# A nanobody interface on glutaredoxin

Glutaredoxins are small proteins that carry out thiol-disulfide exchange. The site on this target is formed mostly by loops, with contributions from helices and strands, and mixes charged side chains, hydrophobic patches and exposed backbone.

Target sequence, possibly one domain of the protein: MSDTTPTVTIYSTNWCAFCNTEKQWMDKLGVKYISKNVEEDAGAQKELMEKLGGNFQGVPVTDIGGEIILGFDRMKLQNALKKNDLIPQAV

Starting nanobody (VHH) sequence: QVQLVESGGALVQPGGSLRLSCAASGFTSSKYLDSWYRQAPGKEREWVAAIFSRTGVTSYEDSVKGRFTISRDDARNTVYLQMNSLKPEDTAVYYCARHQPGEYYYESYWGQGTQVTVSS

This is the structural model for those sequences.
Amino acid sequence: MSDTTPTVTIYSTNWCAFCNTEKQWMDKLGVKYISKNVEEDAGAQKELMEKLGGNFQGVPVTDIGGEIILGFDRMKLQNALKKNDLIPQAV
Amino acid sequence: QVQLVESGGALVQPGGSLRLSCAASGFTSSKYLDSWYRQAPGKEREWVAAIFSRTGVTSYEDSVKGRFTISRDDARNTVYLQMNSLKPEDTAVYYCARHQPGEYYYESYWGQGTQVTVSS
């Protein structure tokens, strides 16, 4: 069974500077992502809380192919992107 | 100093209703996410409902959707959980929490909890 379309979802709020920095960094890498605003979208809010098991510690929260990364952690984000073949292994 | 104080927990029969209150004091400004959690004996604490203070957007855990309603009274700085059609499995200590940005990280503040018991 293959996963032909790994997704990147970035959960954000209106007031999140690091969320904007992460999105700009993803744009520079050419990575496509879905941005979900948990402050304005009830479905996104529920989705995030379920993924965190209720342990909300702020935004950004990034889901890369099922791996949940808290905060703008470039090392963890880059490793997860590589694991999902969303960026080259050598970058 | 900030404080969250829950009240309204009681013993009720199945099918009954309760309204929980969470009075907030000492908080100075913009609230991002207020939530209710519950913890049954021998179980991990679980999220129940959340509301963003600025937008009023709400969300609910599946087992309470349609039965519970979270709301805010901004003038009283109080968050409510209206619980209808209560079931024995809703028996738990209910906690309110406020999650807001601190200087560098989000900070979470918790109340002491209020006991809800649903029993015939």

All structures and outcomes here are computed estimates of the interface and its quality, untested by experiment. Numbering is sequential along each chain rather than by an antibody scheme. Target residues are labelled as such, and all others belong to the nanobody.

At the start, CDR2 lies against target T13 and the region from target V38 to K46. L33 in CDR1 and H99 and Y106 in CDR3 gather around target F56. In the framework, Y37 hydrogen-bonds to the backbone of target G54, W47 rests against target K46 and M49, and D62 forms a salt bridge with target K46.

## CDR2 and the loop around target E39

Step 1 makes Y32W+F52R, and predicted binding is greatly reduced from the start. Y32 in CDR1 has no lasting target contact, whereas F52 in CDR2 lies against target T13, V38, E39 and Q45. The variant cannot be placed reliably. Replacing a well-packed ring with a charged chain is a plausible cause, but neither swap is tested alone.

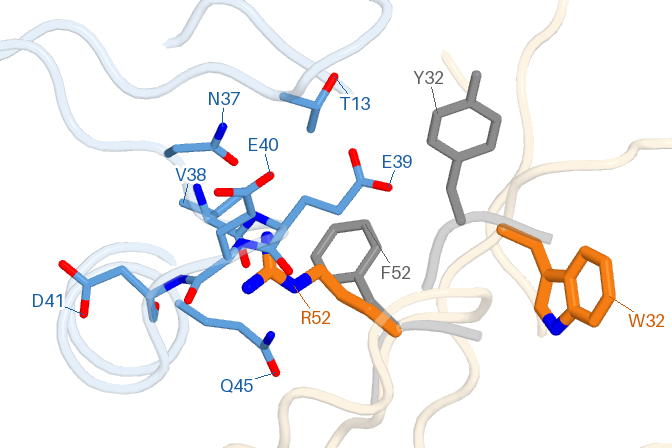
Y32W+F52R laid onto the earlier pose near target T13, V38, E39 and Q45, with old side chains gray, new ones orange and target residues blue. Only one of the repeated predictions is pictured each time, with dashes for its possible hydrogen bonds; the text counts only contacts that most of the models share.

In step 2, V57N leaves the nanobody far less likely to bind, by the model. V57 in CDR2 touches target E39, E40 and A42, and its backbone hydrogen-bonds to target Q45. No dependable pose emerges with asparagine, which suggests that this spot prefers a nonpolar side chain despite the acids nearby.

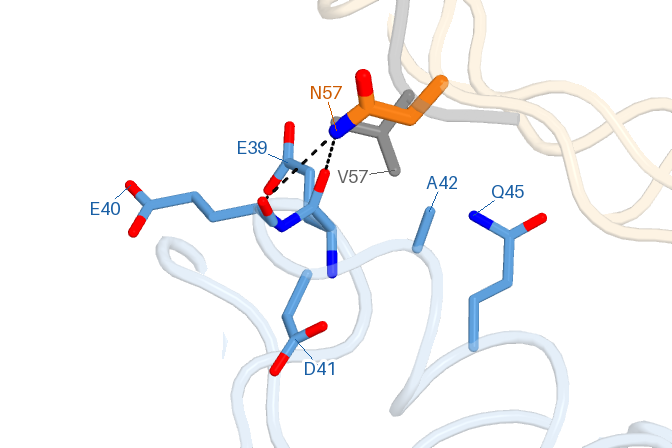
V57N beside target E39, E40, A42 and Q45.

Step 3 combines F52R+V57N, and predicted binding falls steeply. Both nonpolar contacts flanking target E39 give way to polar groups, and the pose is uncertain. Arginine evidently does not rescue V57N, even beside an acidic loop.

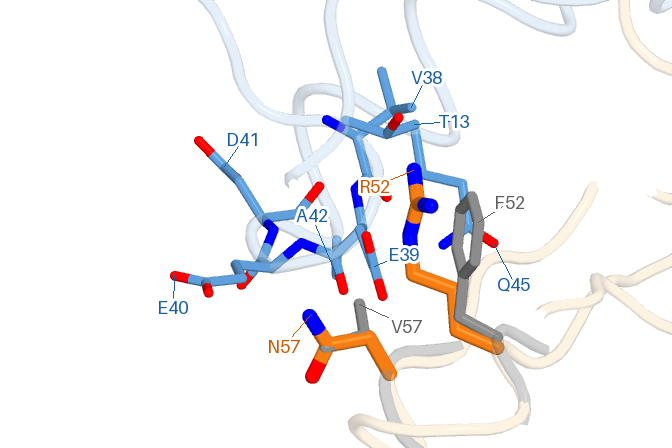
F52R+V57N laid onto the earlier pose near target V38, E39, A42 and Q45.

With F52L+T55N in step 4, predicted binding is much reduced. T55 in CDR2 normally touches target E39 and hydrogen-bonds to its backbone. Asparagine may disturb that bond, and leucine offers less surface than phenylalanine, but without a trustworthy pose neither idea can be checked.

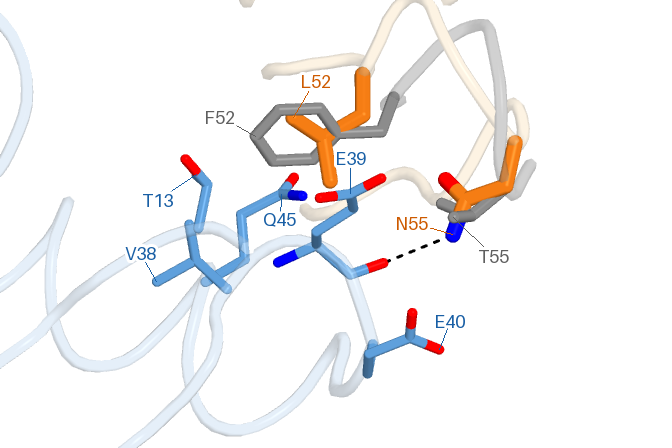
F52L+T55N near target T13, V38, E39 and Q45.

Step 5 makes F52W, and predicted binding is greatly improved. Tryptophan keeps the contacts with target T13, V38, E39 and Q45, reaches target F56, and hydrogen-bonds to the backbone of target V38. Its larger ring and NH donor probably explain the gain, which comes even though V57 and S59 lose their hydrogen bonds to target Q45. This variant becomes the best design so far.

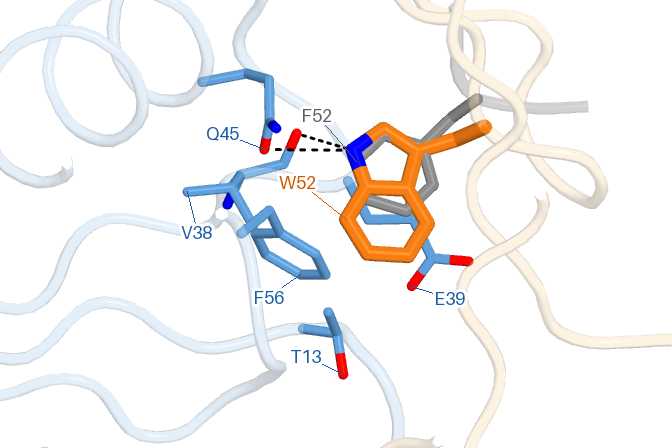
F52W among target T13, V38, E39, Q45 and F56.

## CDR2 and CDR3 across the site

In step 6, W52F+Y105E sharply reduces predicted binding relative to that design. Position 52 picks up target W15 but loses target F56 and the bond to target V38. In the best design so far, Y105 in CDR3 lies along target Q57, G58, V59, L70 and G71 and hydrogen-bonds to the backbone of target G58, P60 and G71. Glutamate holds none of these contacts, so both swaps probably contribute.

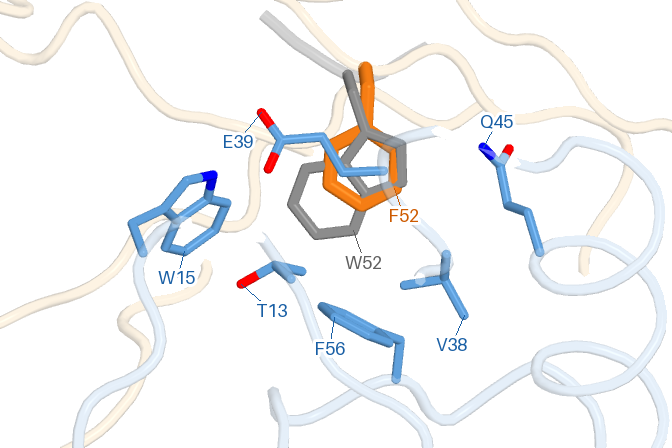
W52F with target T13, W15, V38 and F56.

Step 7, T58Q+H99G, gives a design that the model finds much less likely to bind. Position 58 in CDR2 only grazes the target with either residue, while glycine removes the contact between H99 and target F56. That loss, perhaps with added loop flexibility, is the likelier cause, though the swaps are not separated.

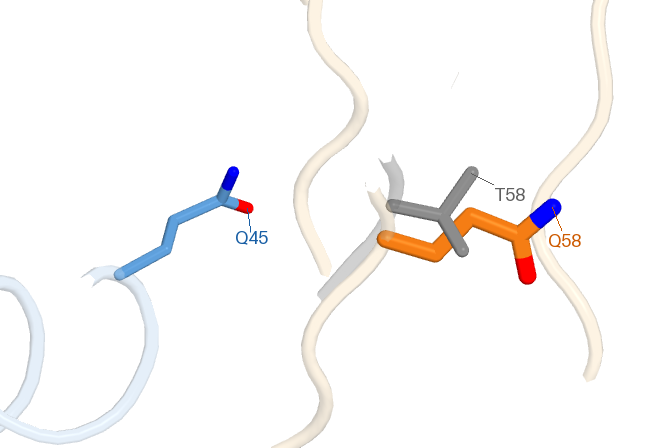
T58Q near target Q45.

Step 8 pairs W52F+Q100E, and predicted binding drops a long way. Position 100 in CDR3 has no stable target contact before or after. Phenylalanine again gives up target F56 and the bond to target V38, and restored hydrogen bonds from V57 and S59 to target Q45 do not compensate. This fits step 5, although the new charge could also matter.

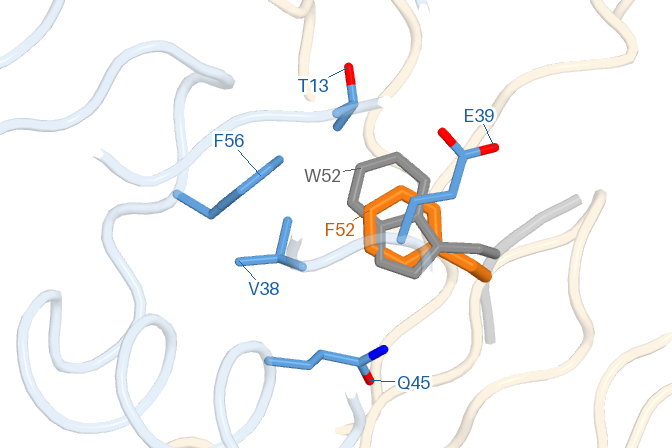
W52F beside target V38, E39, Q45 and F56.

For T58Y+S59Q in step 9, predicted binding is greatly reduced. Y58 stays at the margin. Position 59 in CDR2 trades its contact with target Q45 for one with target K46 and a hydrogen bond to the backbone of target A42. The contacts do not clearly explain so large a loss, but they show that a new hydrogen bond guarantees nothing.

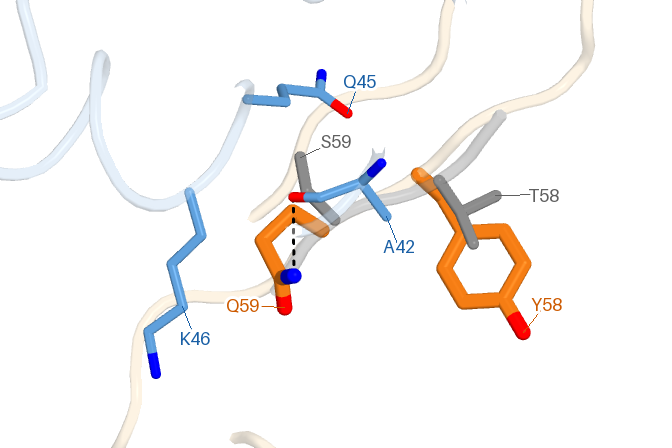
T58Y+S59Q near target A42, Q45 and K46.

Step 10 introduces W52M+H99V, which reduces predicted binding. Methionine retains only target V38 and E39, without the backbone bond. V99 touches target F56 and Q57, but Y106 loses its contact with target F56. Thinner packing around that ring may be responsible, and either swap could contribute.

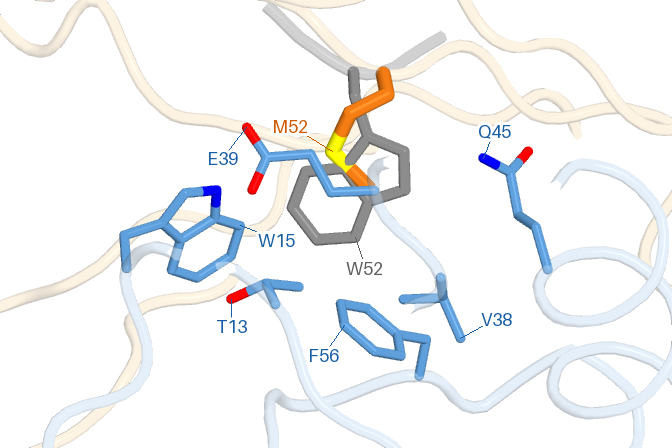
W52M among target T13, V38, E39, Q45 and F56.

## Around target F56 and Q45

In step 11, L33V makes binding far less likely, by the model. Valine still touches target F56, yet Y37 and W52 lose their hydrogen bonds to the backbone of target G54 and V38, respectively. The shorter, beta-branched side chain may change how the surfaces sit together, so a conservative swap can act beyond its own contacts.

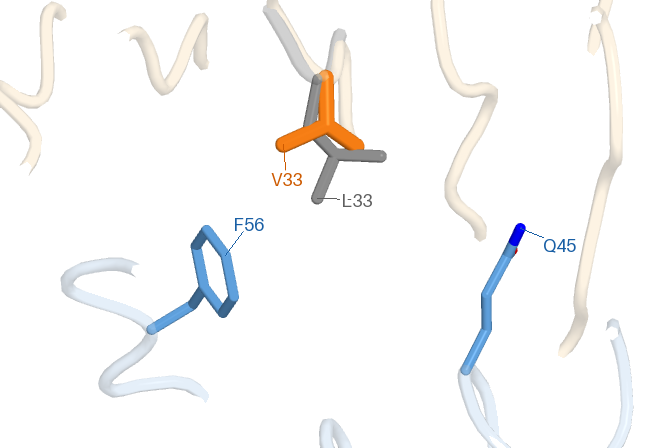
L33V beside target Q45 and F56.

Step 12 makes K31H+Y106W, and predicted binding is improved. Position 31 in CDR1 stays peripheral, brushing target T13, N14 and E39 instead of target W15. W106 keeps tyrosine's contacts with target F56, Q57, G58 and V59 and adds a hydrogen bond to the backbone of target V59. That bond is a plausible source of the gain, though neither swap is isolated. Both join F52W in the best design so far.

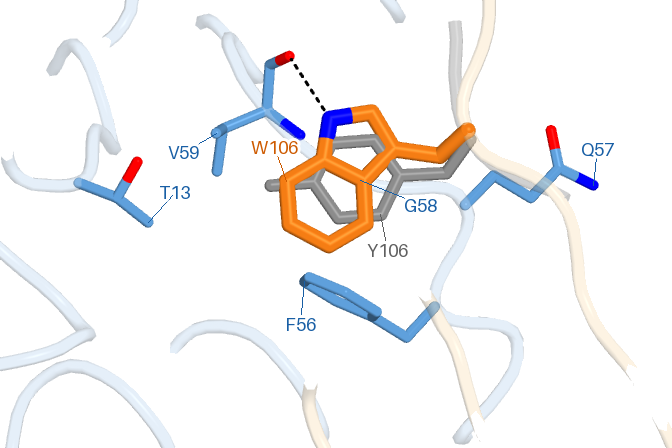
Y106W along target F56, Q57, G58 and V59.

With S59R+W106F in step 13, predicted binding falls heavily. S59 sits against target Q45 and K46, where arginine would bring bulk and a positive charge next to a lysine. Phenylalanine at 106 has no side-chain donor to offer target V59. Both explanations are tentative, since the model settles on no reliable pose.

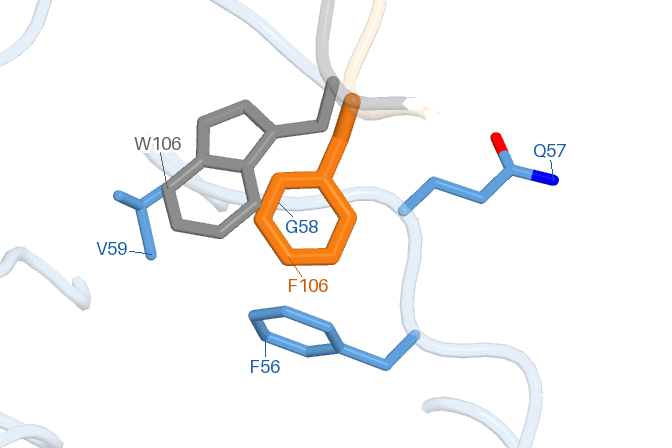
W106F laid onto the earlier pose beside target F56, Q57, G58 and V59.

Step 14, V57M+S59T, leaves predicted binding essentially unchanged. Methionine keeps valine's contacts and extends to target D41 and Q45, while position 59 exchanges target K46 for target A42. W47 and Y105 gain contacts, but W52 loses a hydrogen bond to target Q45 that it makes in the best design so far. Gains and losses may cancel, and the variant is set aside.

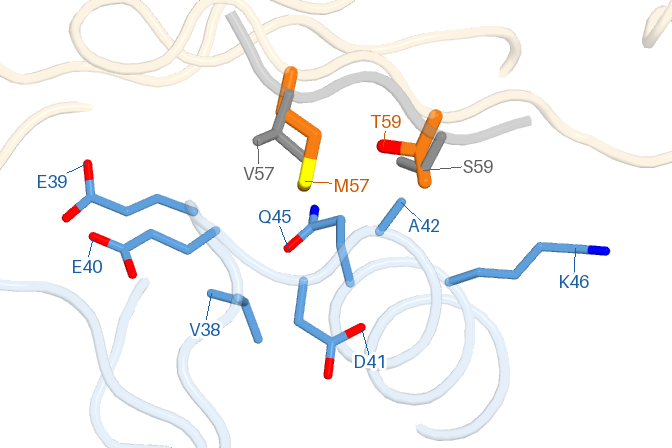
V57M+S59T near target E39, D41, A42, Q45 and K46.

In step 15, L33E lowers predicted binding. Glutamate still touches target F56 and now hydrogen-bonds to target Q45, while W52 loses its hold on that glutamine. The cost of partly burying a charge may outweigh both the new bond and the contacts Y105 gains with target Q57 and G58.

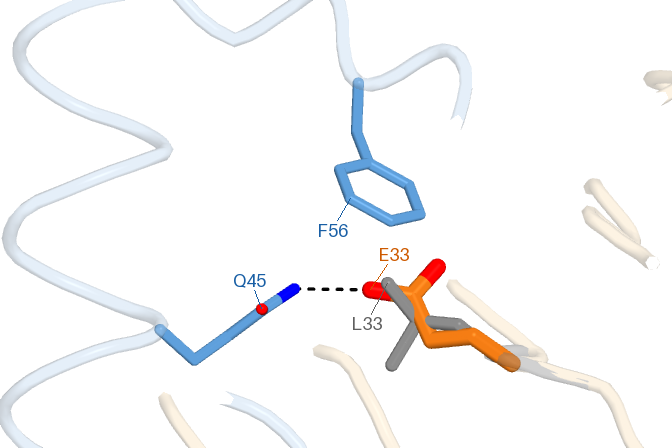
L33E with target Q45 and F56.

Step 16 joins S59T+H99F, and the model finds the nanobody more likely to bind. T59 again meets target A42 and Q45, and F99 takes histidine's place against target F56. H31 gains a hydrogen bond to target E39, W47 reaches target G54, and Y105 replaces W106 against target Q57, while W52 loses its bond to target Q45. A less polar ring may suit target F56, but H99F is never tested alone. Both swaps are kept.

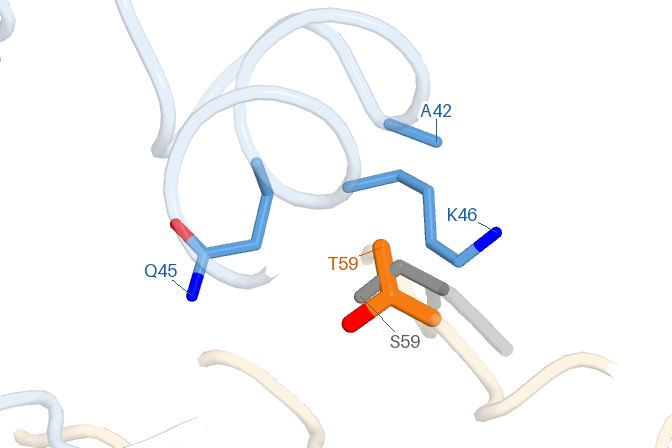
S59T beside target A42, Q45 and K46.

## The whole interface

The best design overall comes from step 16 and carries K31H+F52W+S59T+H99F+Y106W. Its interface is modelled with confidence, and its predicted binding is greatly improved over the start.

Final sequence: QVQLVESGGALVQPGGSLRLSCAASGFTSSHYLDSWYRQAPGKEREWVAAIWSRTGVTTYEDSVKGRFTISRDDARNTVYLQMNSLKPEDTAVYYCARFQPGEYYWESYWGQGTQVTVSS

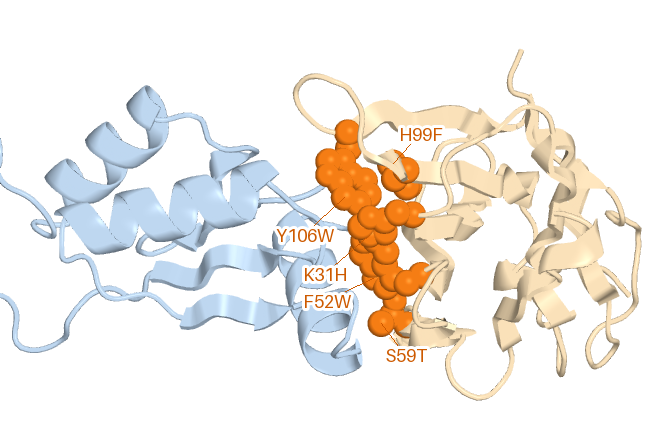
The final complex, with the target pale blue, the nanobody pale orange and side chains that differ from the start as orange spheres.

The predictions favor a binder that surrounds target F56 with hydrophobic side chains and hydrogen-bonds to nearby target backbone. The clearest preferences are tryptophan at 52, bridging target V38 and F56, and leucine at 33. Paired swaps also support phenylalanine at 99, and tyrosine at 105 and tryptophan at 106, whose rings offer both packing and hydrogen bonds around target V59. Near target A42 and Q45, the model prefers a nonpolar residue at 57 and a small hydroxyl side chain at 59. T55 and the unvaried framework residues Y37, W47 and D62 complete the main interface, with H31 at its edge.

The predictions argue against shortening or charging position 33 and against asparagine at 57. Less directly, they disfavor smaller or charged residues at 52, long polar chains at 59, glycine at 99, glutamate at 105 and phenylalanine at 106.